# Mutating a minibinder against a Kurthia MaoC-like protein

The target is a MaoC-like domain-containing protein from Kurthia, and the sequence used may be one domain of it. The site consists of a beta strand and the helices and loops beside it.

Target sequence: MEWLITRQKVQAFSALSGDDNALHHDATFAQQLGFEQPIAHGMLLMALAEGAWQQHYKVCPTTMRCQFVYPVPIPSVITVRLTKKEIHAYNAEQLVLHVVFEEE

Starting binder, 81 residues: GYRAEVEIRRADPSVRFREIIPFFGRASRSDEETRRIVAEHGPAGLPFETVRAAARELRAAGYTVDVERLAPDRVRLTISR

Predicted starting complex, target first:
């Protein structure tokens, strides 16, 4: 499956969450912090991962453990692999997110 | 590196991930504060500060939230009602 991380999706998440920090919208600000482009909210990625997991399973997990491995530039197309209790998300061949779910 | 680990644990089945994830943005940081966090802790400091801010917003909304620093790059939130 794929996640389309578009400026539009990021703007919608900023509006929903209230997190409209320049890091997610302004290329100059992002570059001052060492990123080539604005980057997606980590919490947007968590929301997408929870949604993908719940679509695949019918039981809500008790624990969601997210590793933010590499920044996700805007825009990006993210390849998502769901295996057992894990999600691995890639920007091309670069792992960007690893999530482990638990049910206890 | 950019590596940061956030663990969210629902201690109460009535707490849903979809319900709590938006709170992580409610305590949005100023641009200056973001710049300071990255300068002091690197980009990995951003998720940790987001978690701390979200805990404050969740508590204000009536949730019980425990925040546990498990390692310099790992934090756990336990949330119940």

Every structure and outcome here is a computational prediction, untested in the laboratory.

The binder's first strand pairs with the target strand running from Thr62 to Phe68, while its three helices cover the neighboring surface. Each trial mutates the parent, meaning the best binder so far, and is compared with it.

## Trial 1: Val6 to Ile, Arg9 to His, Arg10 to Gln

In the binder's first strand, Val6 pairs with target Cys66 and packs on Phe68, and Arg9 grazes target Thr62 and Thr63. Arg10 pairs with target Thr62 and hydrogen-bonds to the Pro61 backbone.

The predicted effect is negative, and the parent stays. Ile6 keeps valine's contacts and His9 hydrogen-bonds to target Thr63, but Gln10 loses the Pro61 bond. Glutamine may be too short to reach, though its share of the result is not isolated.

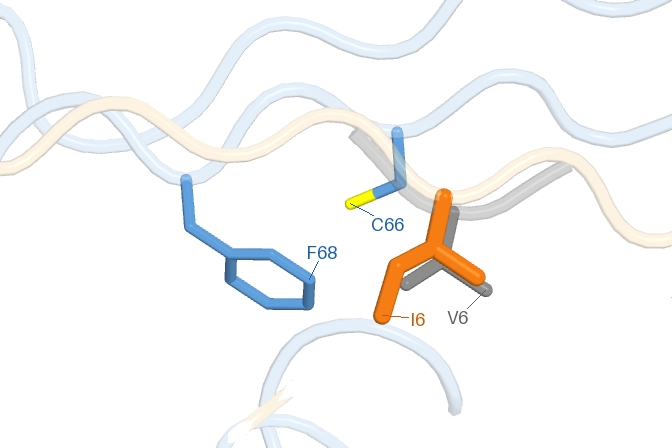
Val6 to Ile beside target Cys66 and Phe68, with the old side chain gray, the new one orange and target residues blue. In every panel, a dashed line is a polar contact in that particular model; some don't hold up in repeat predictions, and the text doesn't count them.

## Trial 2: Pro22 to Leu

Pro22, in the binder's first helix, only brushes target Ser17.

Leucine is predicted to be tolerated, with little change, and is not carried forward. It packs on target Leu16, a hydrophobic contact that apparently adds little.

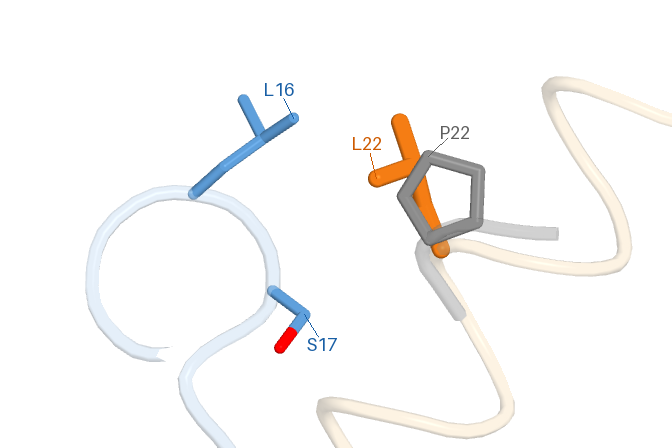
Pro22 to Leu near target Leu16 and Ser17.

## Trial 3: Phe24 to Leu, Gly25 to Ala, Thr50 to Gln

Binder Phe24, in the first helix, and Thr50, in the third, both rest on target Met43. Gly25 makes a backbone hydrogen bond with target Asp19.

The predicted effect is strongly positive, and this design becomes the parent. Leu24 and Gln50 still pack on target Met43, while Ala25 trades the Asp19 bond for packing on Phe13. Leucine may fit the methionine better than a rigid ring does, and alanine adds a methyl group while favoring helix. No one mutation can be given the credit.

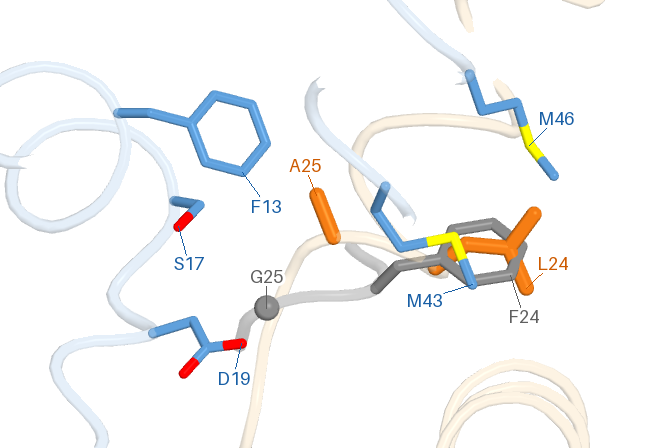
Gly25 to Ala and Phe24 to Leu among target Phe13, Ser17, Asp19, Met43 and Met46.

## Trial 4: Ile21 to Val, Leu24 to Tyr, Pro43 to Ile

In the binder's first helix, Ile21 packs on target Met46, Ala47, Glu50 and Met64, and Leu24 on Met43. Pro43, in the third helix, lies against target Phe35.

The set is predicted to be very damaging and is dropped. Val21 loses isoleucine's partners and touches target Met43 instead, while Tyr24 and Ile43 keep theirs. Valine may underfill the space, and tyrosine may crowd Met43, which binder Gln50 no longer touches.

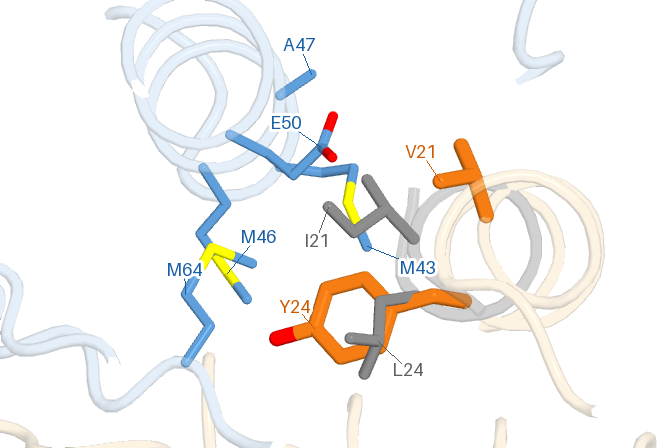
Ile21 to Val and Leu24 to Tyr with target Met43, Met46, Ala47, Glu50 and Met64.

## Trial 5: Phe23 to Arg

Phe23 sits in the binder's first helix and has no consistent contact with the target.

Arginine is predicted to be advantageous and joins the parent. It makes no consistent contact either, and nearby packing shows both gains and losses, so the contacts do not explain the result. A charged side chain may simply suit an outward-facing position better.

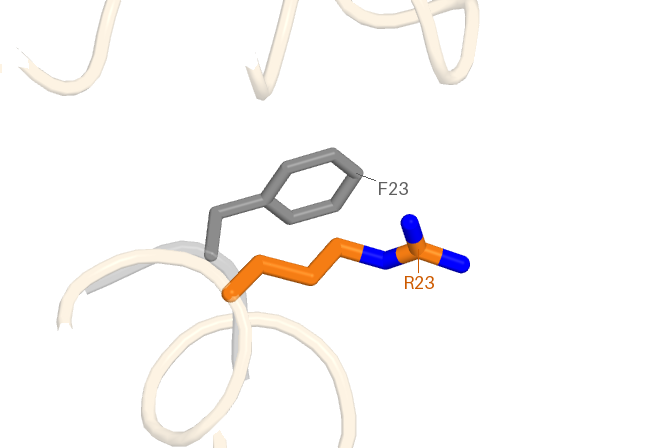
Phe23 to Arg, with no target residue close enough to be drawn.

## Trial 6: Leu24 to Trp, Ala25 to Phe, Thr34 to Ser

Binder Leu24 and Ala25 both touch target Met43, and Ala25 also meets Phe13. Thr34, in the second helix, hydrogen-bonds to target Asn21 and packs on it, Leu23 and Phe29.

Here the predicted effect is strongly negative, leaving the parent in place. Trp24 stays on target Met43 and Phe25 spreads onto Ser17 and Ala47, but binder Ile21 loses target Met43 and Met46. The large rings may displace the helix. Ser34 keeps the hydrogen bond but, lacking threonine's methyl, loses the packing.

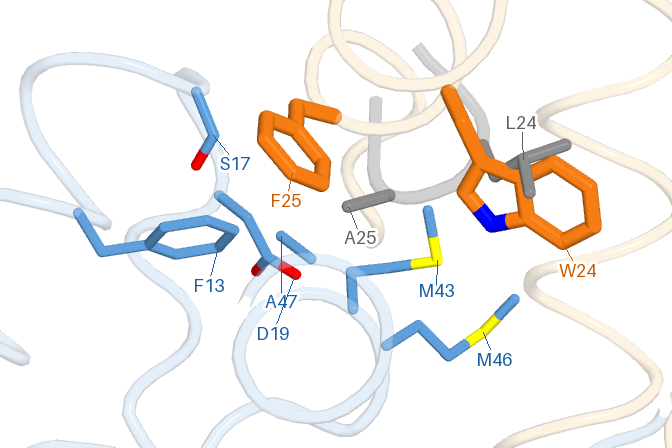
Ala25 to Phe and Leu24 to Trp among target Phe13, Ser17, Asp19, Met43, Met46 and Ala47.

## Trial 7: Ile8 to Leu

Ile8, in the binder's first strand, pairs with the backbone of target Met64.

The swap is predicted to be neutral, so isoleucine stays. Leu8 retains the pairing and adds packing on target Met46, suggesting that either hydrophobic shape serves.

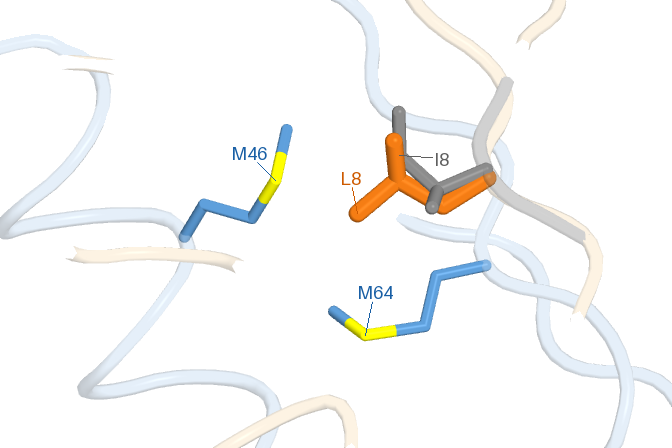
Ile8 to Leu beside target Met46 and Met64.

## Trial 8: Ala4 to Leu, Glu7 to Asp, Arg35 to Ala

On the binder's strand, Ala4 pairs with target Phe68, and Glu7 packs on target Thr63 and Arg65, forming a salt bridge with the latter. Arg35, in the second helix, lies on target Phe29 and Leu33.

Together these are predicted to be highly damaging, and none is kept. Leu4 loses the backbone bond, Asp7 touches target Arg65 without a salt bridge, and Ala35 hardly reaches Leu33. Shorter side chains at 7 and 35 plausibly cost both charge pairing and hydrophobic cover.

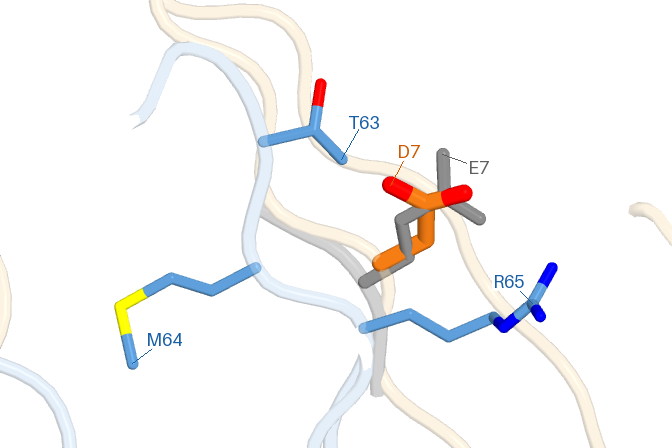
Glu7 to Asp opposite target Thr63, Met64 and Arg65.

## Trial 9: Phe17 to Leu

Phe17, in the binder's first helix, packs on target Glu50 and the stretch from Pro61 to Met64.

The predicted effect of this single mutation is strongly negative, and Phe17 stays. Leu17 retains only target Pro61. The broad ring probably spans the gap between the target's helix and strand in a way leucine cannot.

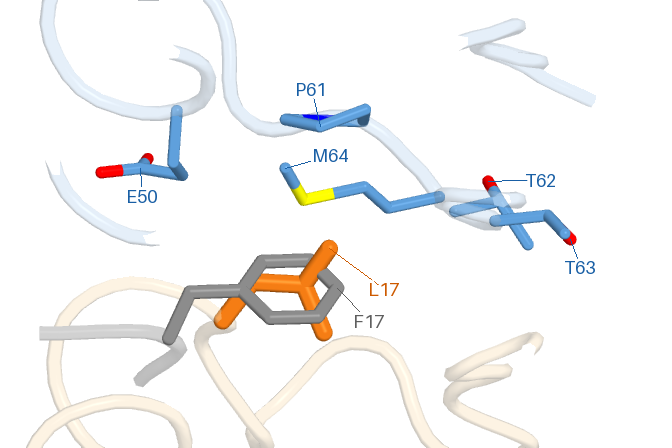
Phe17 to Leu against target Glu50, Pro61, Thr62, Thr63 and Met64.

## Trial 10: Ala4 to Ser, Glu7 to Lys, Gln50 to Arg

Binder Ala4 pairs with target Phe68, and Glu7 forms its salt bridge with target Arg65. In this parent, binder Gln50 hydrogen-bonds to target Asp19.

This combination is predicted to be severely damaging and is discarded. The binder shifts on the target, and all those bonds disappear. Lys7, now packing only on target Thr63, may be repelled by Arg65. Arg50 finds no lasting partner, despite a charge that could complement target Asp19.

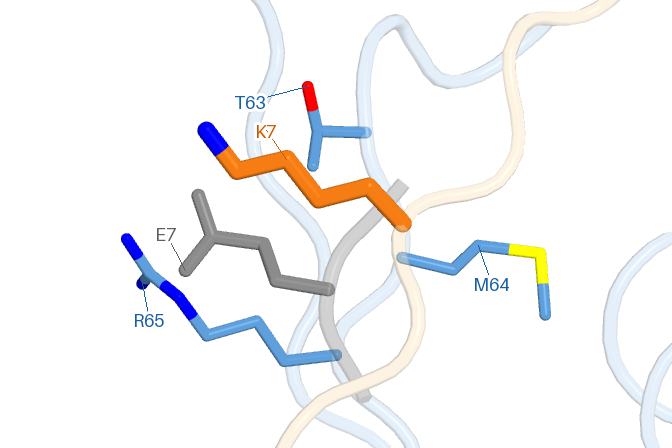
Glu7 to Lys opposite target Thr63, Met64 and Arg65.

## Trial 11: Asp31 to Glu, Arg35 to Ile, Pro43 to Val

In the binder's second helix, Asp31 packs on target Phe29, and Arg35 on Phe29 and Leu33. Binder Pro43 touches target Phe35 and Pro71.

The parent is retained, as the predicted effect is strongly negative. Glu31 loses contact, Ile35 moves to target Asn21 and Leu23, and Val43 moves to target Phe68 and Val69. Binder Thr34 also loses its bond to target Asn21, suggesting that the second helix has slipped from its seat.

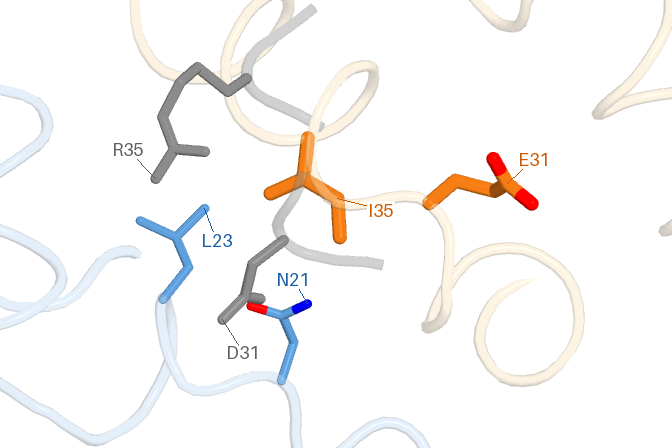
Arg35 to Ile and Asp31 to Glu near target Asn21 and Leu23, with the old binder laid onto the new pose.

## Trial 12: Arg16 to Tyr, Phe17 to Ser, Leu24 to Asn

Arg16, in a binder loop, has no regular target partner. Binder Phe17 covers target Glu50 and Pro61 to Met64, and Leu24 rests on target Met43.

These mutations are predicted to be very damaging and are set aside. Tyr16 remains out of contact, Ser17 offers only a hydrogen bond to target Glu50, and Asn24 leaves target Met43 for target Ser17. Small polar groups seem poor substitutes for hydrophobic packing here.

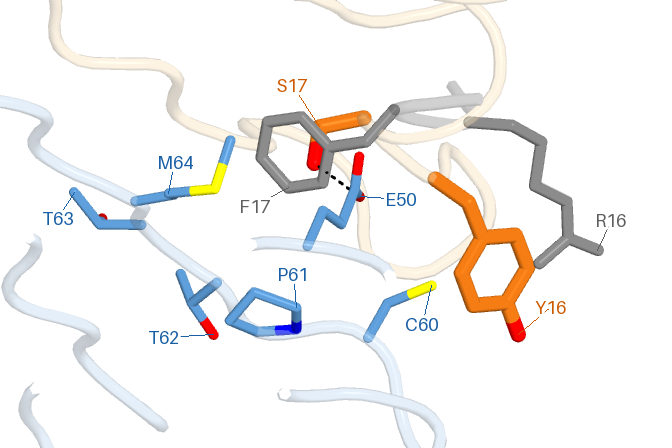
Phe17 to Ser and Arg16 to Tyr near target Glu50 and Cys60 to Met64.

## Trial 13: Tyr2 to Val, Ala4 to Leu, Arg29 to Glu

Binder Tyr2, in a loop, grazes target Phe68 and Val69, and Ala4 pairs with Phe68. Arg29, in another loop, hydrogen-bonds through its backbone to target Asn21.

A large negative effect is predicted, so the parent stands. All three new residues keep the old contacts, leaving the cause unclear. Some packing is lost elsewhere, including binder Val38 on target Phe35 and binder Ala44 on target Phe68.

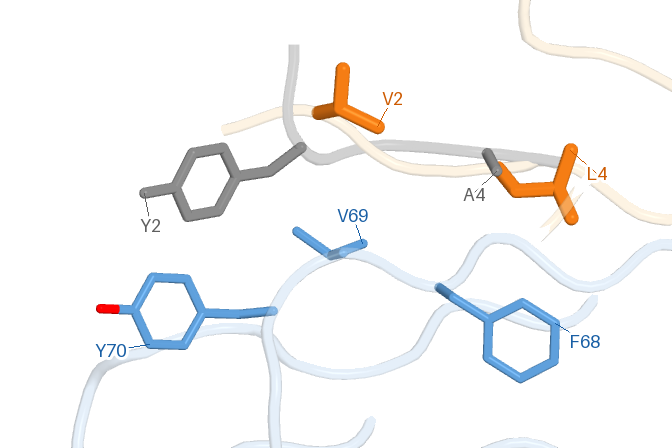
Ala4 to Leu and Tyr2 to Val beside target Phe68, Val69 and Tyr70.

## Trial 14: Glu5 to Asp

Glu5, on the binder's strand, packs on target Arg65 and forms a salt bridge with it.

Aspartate is predicted to be tolerated without real gain and is not adopted. It keeps the salt bridge and also touches target Gln67, so charge probably matters more than length here.

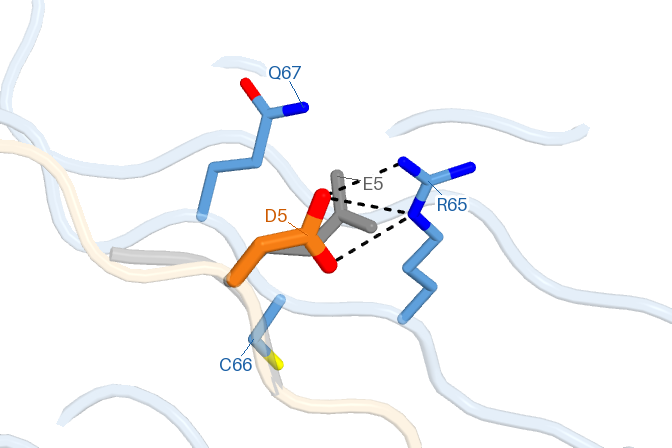
Glu5 to Asp opposite target Arg65, Cys66 and Gln67.

## Trial 15: Arg10 to Tyr

Binder Arg10 pairs with target Thr62 and hydrogen-bonds to the backbone of target Pro61.

Tyrosine is predicted to be highly damaging, and arginine stays. Tyr10 keeps the pairing and hydrogen-bonds to target Glu50 but, like Gln10 earlier, loses the Pro61 bond. Binder Phe17 also leaves target Pro61, Thr62 and Thr63. Arginine may both secure the strand's end and leave room for that ring.

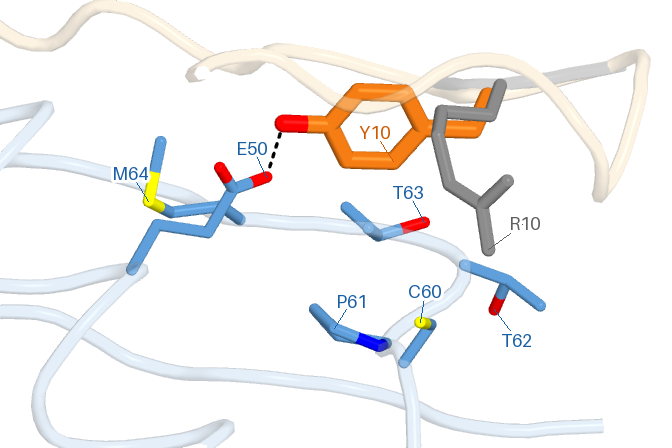
Arg10 to Tyr near target Glu50 and Cys60 to Met64.

## Trial 16: Leu24 to Trp

Leu24, in the binder's first helix, packs on target Met43.

The predicted effect is strongly negative, and leucine is kept. Trp24 still touches target Met43, but binder Pro47, Gln50 and Val51 lose their contacts with target Gly42, Asp19 and Met43, respectively. The bulky ring likely pushes the third helix away, and may have contributed to the outcome of trial 6.

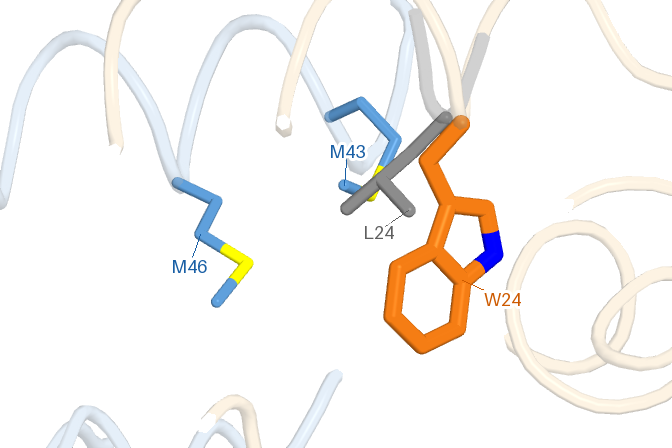
Leu24 to Trp beside target Met43 and Met46.

## The final design

The best design comes from trial 5 and carries Phe23 to Arg, Phe24 to Leu, Gly25 to Ala and Thr50 to Gln. It is predicted to be far better than the start, with a confidently modelled interface.

Final sequence: GYRAEVEIRRADPSVRFREIIPRLARASRSDEETRRIVAEHGPAGLPFEQVRAAARELRAAGYTVDVERLAPDRVRLTISR

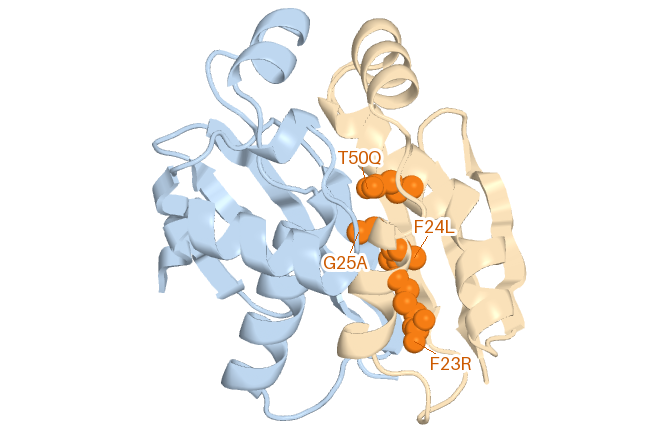
The final complex, with the target pale blue, the binder pale orange and side chains that differ from the start as orange spheres.

## What this target wants

The predictions favor a binder strand that pairs through positions 4, 6, 8 and 10 with target Phe68, Cys66, Met64 and Thr62. Acidic residues face target Arg65: Glu or Asp at 5 and, on less direct evidence, Glu at 7. Arg at 10 reaches the target's Pro61 backbone, and Ile or Leu serves at 8.

In the first helix, they favor a broad aromatic Phe at 17, a medium-sized Leu at 24 against target Met43, and Arg over Phe at the noncontacting 23. Ile21, a small Ala25, and the binder's Thr34, Arg35, Pro43 and Gln50 complete the interface, though these were only changed in combinations.

The clearest things to avoid are a smaller side chain at 17, Tyr at 10 and Trp at 24. Lost acidic reach at 7 and large rings at 25 are also suspect. Extra hydrophobic contact at 8 or 22 brings no predicted gain.